Designing a minibinder against an OmpA family protein

A leucine stands midway along the helix that forms most of this binding site, with an arginine next door. The target is an OmpA family protein from Bacteroidota, possibly a single domain of it, and the binder has 76 residues in three helices.

Target: MDRQKLEAEIVTNDIRFQFDRADLKPESMEIIQSIAKMLTEHPEVRLSIEGHTDNQGSLTYNQELSGLRAAAVKQALVNLSIHPDRLKSRGFGEEKPVADNQTEEGRAKNRRVEFVRF

Starting binder: DQMLVARLLFKAMEDAFKEARRQAKEEGMSPEEERELFLDLMEKYAREKLRENGLDDAVKSNVAAFREDLEEVFRQ

This is the structural model for those sequences.
Amino acid sequence: MDRQKLEAEIVTNDIRFQFDRADLKPESMEIIQSIAKMLTEHPEVRLSIEGHTDNQGSLTYNQELSGLRAAAVKQALVNLSIHPDRLKSRGFGEEKPVADNQTEEGRAKNRRVEFVRF
Amino acid sequence: DQMLVARLLFKAMEDAFKEARRQAKEEGMSPEEERELFLDLMEKYAREKLRENGLDDAVKSNVAAFREDLEEVFRQ
Repeated sequence: MDRQKLEAEIVTNDIRFQFDRADLKPESMEIIQSIAKMLTEHPEVRLSIEGHTDNQGSLTYNQELSGLRAAAVKQALVNLSIHPDRLKSRGFGEEKPVADNQTEEGRAKNRRVEFVRF
Repeated sequence: DQMLVARLLFKAMEDAFKEARRQAKEEGMSPEEERELFLDLMEKYAREKLRENGLDDAVKSNVAAFREDLEEVFRQ
């Protein structure tokens, strides 16, 4: 298996945010630590950290919130000694749902951060 | 402790974002005024949370770096 394919298969985690909560779930912090470990073990990997929301709130509010959440995940990785040049952060707001926004279960899935190799 | 710092900065940021939105609506702030208030509140809340948790060493460098990252979000 070539290195790029292996590294892409390693980067499959996502991070969930609670609706109206001010912090990450505890299990999301463990995911961030796992990503930092993978990045340390694979020094050529670079990640785009992409924030997403559900559809509650305005488009502008969600665009900003998703960007801020992605930046906070980036900072967490930098705190774990990942060089910032290996990381980008961007918000997509509610533009890219992966589940049904009409149910709380679907909205919870949309409130996420994705890691995309670049 | 580095994970606790990250969690506290996250909480400070989200608390600051909600409060800045609330004040901006109440006082009729421009978007630029709201963003500056948000950044100032984030620094205030982050410093308070870090000190309350005995993380004084993280205050100067981590908060400043985080503010810069959040400022970049608004430049897009």

Structures and outcomes alike come from computation, with no assay behind them. Each round changes the best design so far, the template, and is compared with it.

We begin with Phe10Pro and Ala65Gly, and the predicted call is no difference. In helix 1, proline keeps the phenylalanine's contacts with target Leu24 and Ala72 but loses Phe17 and Arg69, while Gly65 only grazes target Gln75. Helix 3 gives up some contacts and finds others, including a salt bridge from Asp69 to target Lys74, so losses and gains may cancel. The template stays.

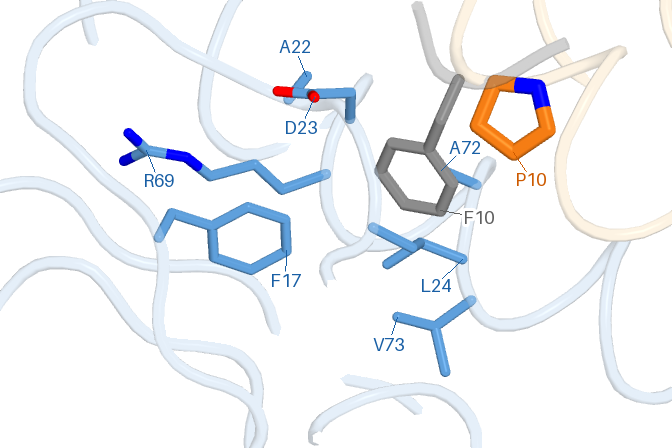
Phe10Pro near target Leu24, Arg69 and Ala72, with the old side chain gray, the new one orange and target residues blue. Only one of the repeated predictions is pictured each time, with dashes for its possible hydrogen bonds; some don't hold up in repeat predictions, and the text doesn't count them.

With Lys11Gln and Asn62Gln, affinity probably rises above the template's. Lys11 lay against target Ala22, whereas Gln11 just brushes Asp23. Gln62 keeps the hydrogen bond to target Asn79. Less positive charge near the target's arginines might help, as might the longer amide, but the contacts single out neither. Both changes enter the template.

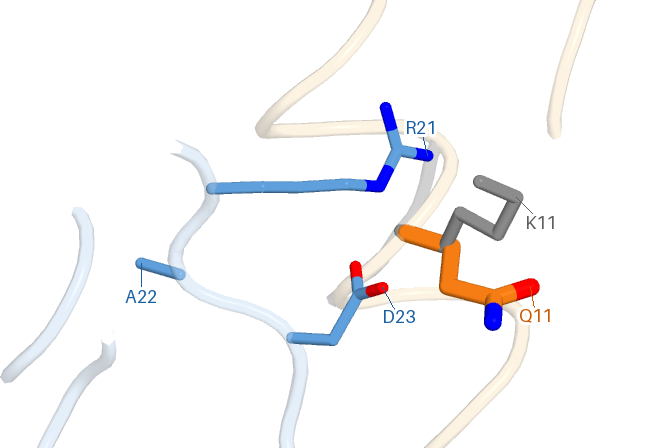
Lys11Gln beside target Arg21, Ala22 and Asp23.

The binder with Phe74Asn is expected to bind less avidly than the template. The ring in helix 3 covered target Glu64 and Leu68. Asparagine still meets Glu64 and hydrogen-bonds to the Gln63 backbone, but it leaves Leu68. A polar bond seems poor payment for hydrophobic cover.

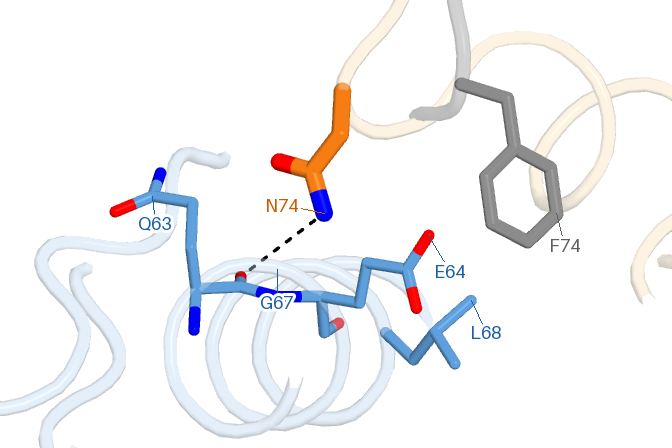
Phe74Asn with target Gln63, Glu64 and Leu68.

Once Glu14Gln is made, the modelled binder holds the target more loosely. Glu14, in helix 1, rested against target Ala22 and formed a salt bridge with Arg69. Glutamine trades both for a hydrogen bond to the backbone of target Arg21. The side chains are nearly the same size, so the missing charge is the likely cause.

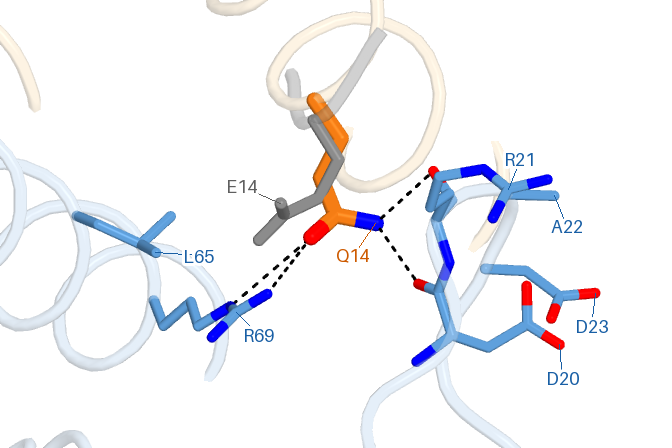
Glu14Gln among target Arg21, Ala22 and Arg69.

As a result of Phe38Tyr and Asp69Tyr, much predicted affinity is lost. Phe38 reached from helix 2 to target Leu68, and Asp69 skimmed Ala71 and Gln75. The variant cannot be placed reliably on the target, so we have no new contacts to read and cannot apportion the blame.

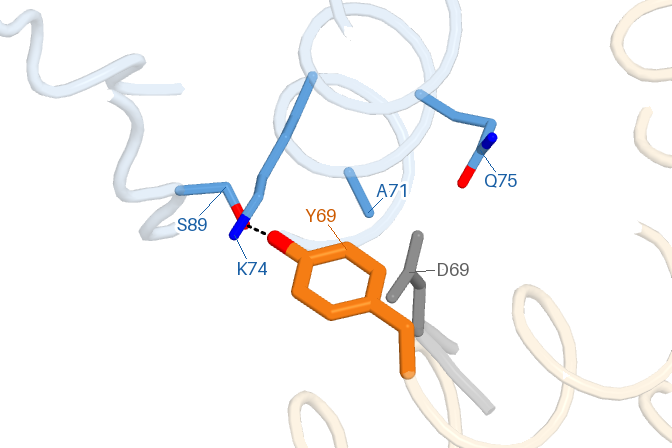
Asp69Tyr with target Ala71, Lys74 and Gln75.

Phe10Trp with Val73Pro sharply weakens predicted binding. Phe10 sat between the target's loop at Ala22 to Leu24 and its helix at Arg69 and Ala72, while Val73 lay over Gly67 and Leu68. Again the binding mode is uncertain. Tryptophan could crowd its niche or proline could distort helix 3, though helix 1 tolerated a proline earlier.

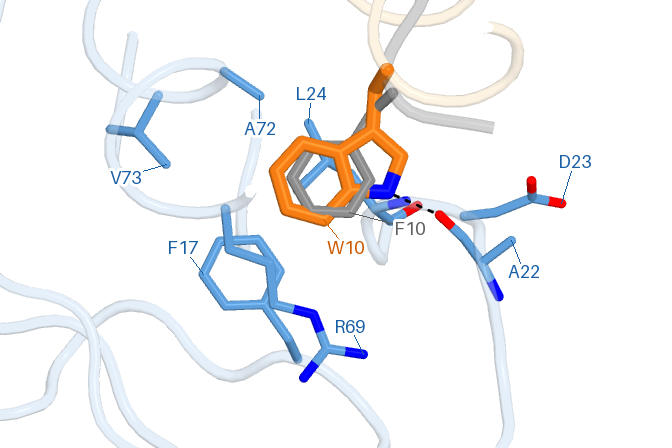
Phe10Trp with target Phe17, Leu24, Arg69 and Ala72.

For Ala6Met and Glu14Tyr, the computed call is far worse. Methionine keeps alanine's contact with target Ala76 and extends to Asn79. Tyrosine forfeits Ala22 and the salt bridge, hardly reaching target Leu65, and binder Phe10 also leaves Arg69. Losing the acid plausibly contributes, but the methionine may share the cost.

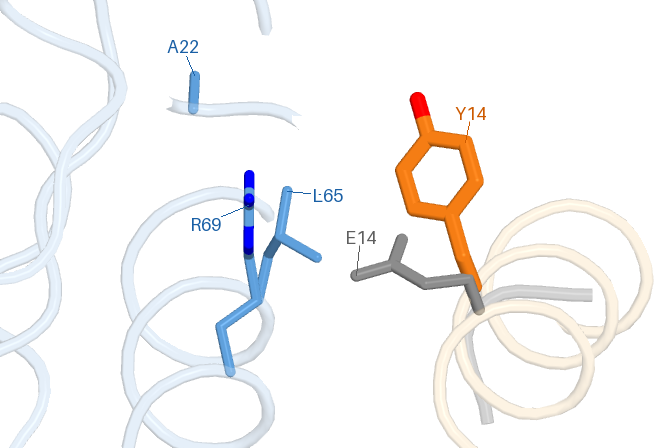
Glu14Tyr near target Ala22, Leu65 and Arg69.

With Glu14Asp and Phe17Tyr, affinity probably sinks below the template's. Aspartate preserves the bridge to target Arg69 and adds a hydrogen bond to the Ala22 backbone. Tyr17 keeps the ring against target Tyr61, Leu65 and Leu68, and now hydrogen-bonds to Glu64. These contacts do not explain the decline, so retaining the bridge is no guarantee.

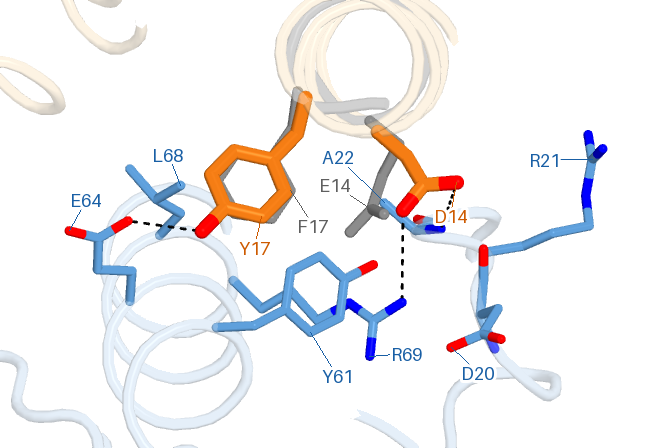
Phe17Tyr and Glu14Asp with target Ala22, Tyr61, Glu64, Leu68 and Arg69.

The binder with Gln11Tyr and Glu14Tyr should bind far less avidly than the template. Tyr11 finds no lasting partner where glutamine brushed target Asp23. Tyr14 lies against Leu65 and hydrogen-bonds to Arg69, but cannot pair with its charge. Binder Phe10 and Met13 come off Arg69, and Phe74 off Leu68, suggesting that the wider fit is disturbed.

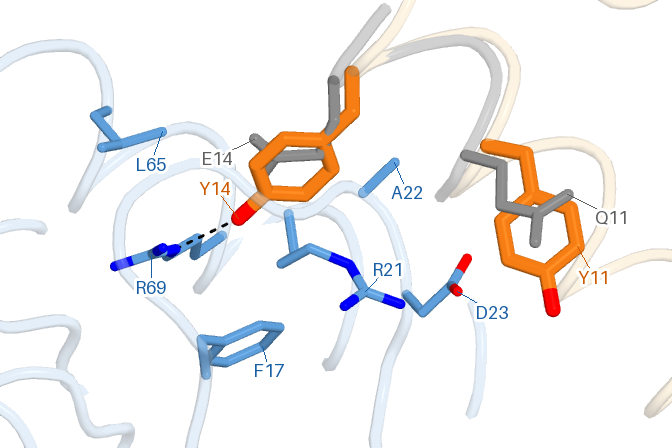
Glu14Tyr and Gln11Tyr near target Ala22, Asp23, Leu65 and Arg69.

Once Glu14Leu and Phe74Tyr are made, the binder is predicted to bind more loosely. Leucine keeps target Ala22 without the salt bridge, and tyrosine keeps Glu64 without Leu68. The bridge from binder Arg35 to target Glu64 also goes. Each change echoes a loss seen earlier, so both may contribute.

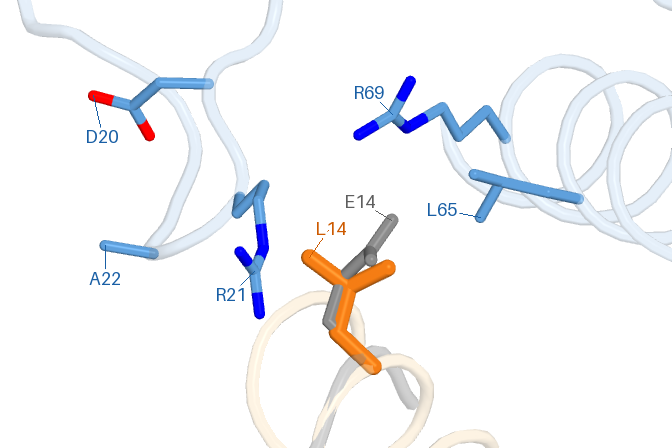
Glu14Leu with target Ala22, Leu65 and Arg69.

As a result of Asp69Glu, predicted affinity is gained. The aspartate in helix 3 only skimmed target Ala71 and Gln75. Glutamate, one methylene longer, settles against Ala71 and Lys74 and forms a salt bridge with that lysine. The extra reach presumably makes the pairing easier, and Glu69 joins the template.

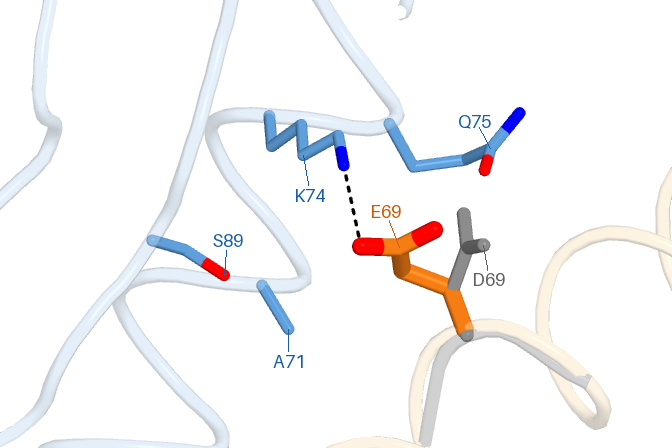
Asp69Glu with target Ala71, Lys74 and Gln75.

Met13Leu with Leu70Phe greatly weakens modelled binding. Methionine stretched from helix 1 across target Leu68, Arg69 and Ala72, whereas leucine reaches only Leu68. Phe70 keeps Leu68 and adds Ala71 and Ala72, so Ala72 is still covered. A branched side chain may fit badly at 13, or the new ring may crowd the interface.

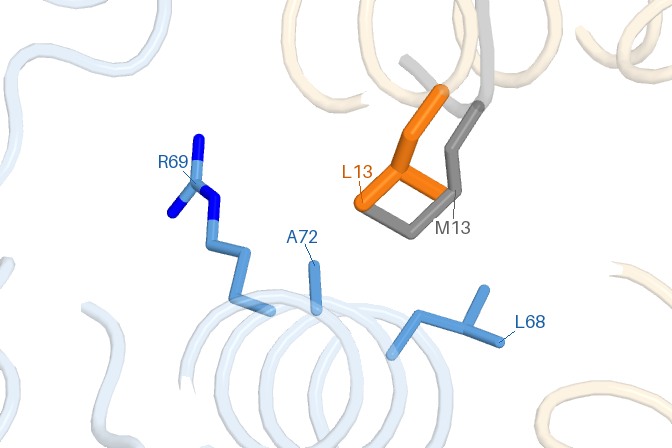
Met13Leu against target Leu68, Arg69 and Ala72.

For Met3Leu, the predicted call is no difference. Near the start of helix 1, leucine keeps methionine's contacts with target Met29 and Gln33 and lets go of Leu80. This edge of the site appears to accept either hydrophobic residue. The template keeps Met3.

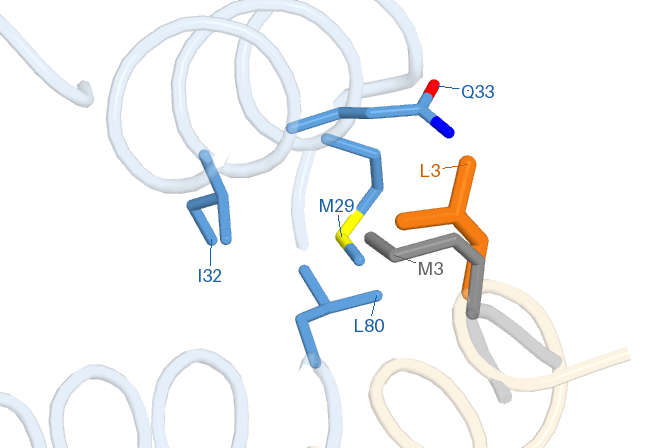
Met3Leu with target Met29, Gln33 and Leu80.

With Met13Val and Glu14Ala, affinity probably falls far below the template's. Valine scarcely reaches target Leu68 and misses Arg69 and Ala72, while alanine touches Ala22 but offers no salt bridge. Shortening both neighbours strips partners from target Arg69, which may explain the size of the drop.

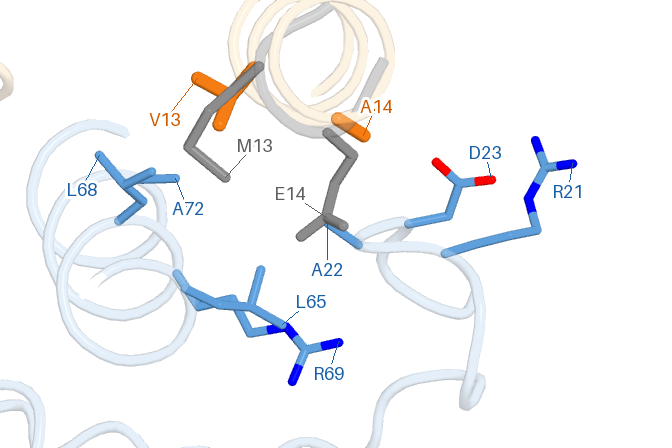
Glu14Ala and Met13Val near target Ala22, Leu68, Arg69 and Ala72.

The binder with Gln62Glu and Phe66Leu should bind less avidly than the template. Glu62 still touches target Asn79 but loses the hydrogen bond, though binder Gln2 gains one to that residue's backbone. Leu66 meets target Ala72 and Gln75 as the larger ring did, and Phe74 slips off target Glu64. Either change could be responsible.

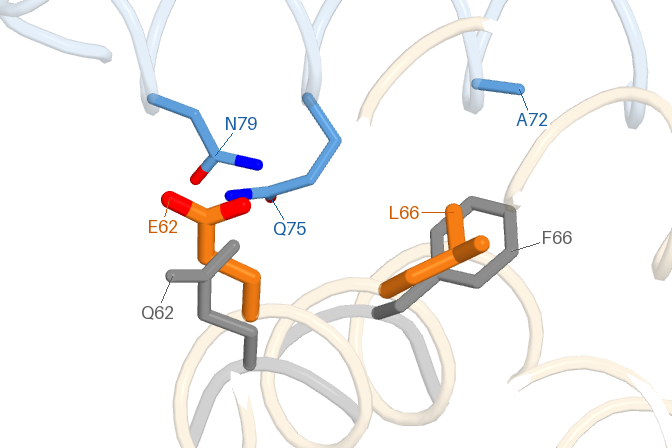
Phe66Leu and Gln62Glu with target Ala72, Gln75 and Asn79.

Once Phe66Gln is made, the modelled binder holds on more loosely. Glutamine only grazes target Ala72 and Gln75, where the ring lay firmly, and Phe74 again leaves target Glu64. Together with the leucine variant, this suggests that a broad nonpolar face at 66 helps seat helix 3.

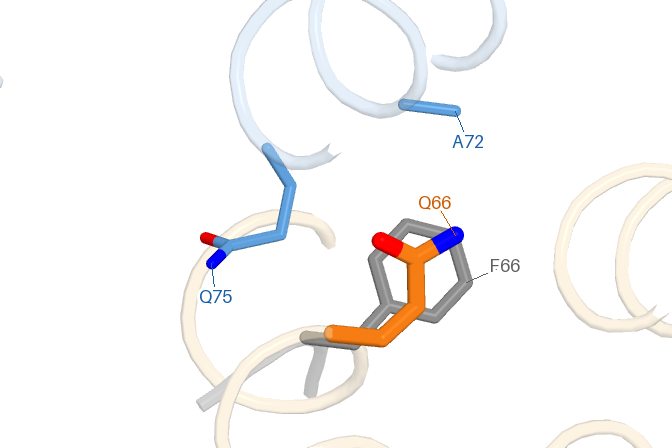
Phe66Gln beside target Ala72 and Gln75.

The best design carries Lys11Gln, Asn62Gln and Asp69Glu. Its interface is confidently modelled, and it is predicted to bind far better than the start.

Final binder: DQMLVARLLFQAMEDAFKEARRQAKEEGMSPEEERELFLDLMEKYAREKLRENGLDDAVKSQVAAFREELEEVFRQ

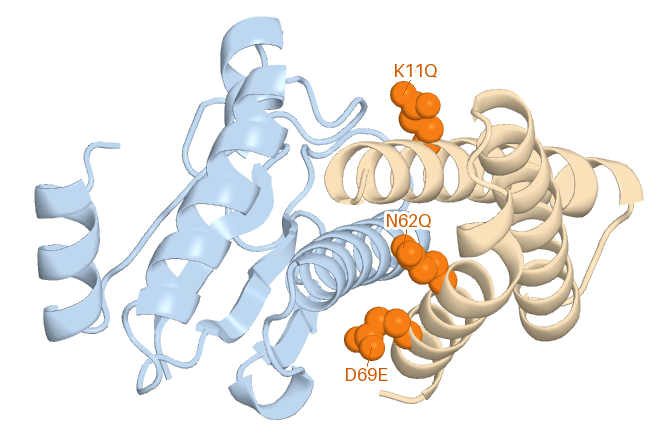
The final complex, with the target pale blue, the binder pale orange and side chains that differ from the start as orange spheres.

The predictions favor a binder that covers target Leu68 and Ala72 with nonpolar side chains: Met13 and Phe17 from helix 1, Phe38 from helix 2, and Phe66, Leu70, Val73 and Phe74 from helix 3. Of these, only Phe66 and Phe74 are tested singly. Around that patch they favor glutamates at binder positions 14 and 69, facing target Arg69 and Lys74, with binder Arg35 opposite Glu64. Glutamines at 11 and 62 are favored as a pair, the latter bonding to target Asn79. Position 3 accepts leucine, and Phe10, though well nested, gives way to proline without net cost when paired with Gly65.

The predictions argue against removing the charge at 14 or putting polar amides in place of the rings at 66 and 74. Branched residues at 13 and added tyrosines or tryptophan also fare poorly, though always in company with another change.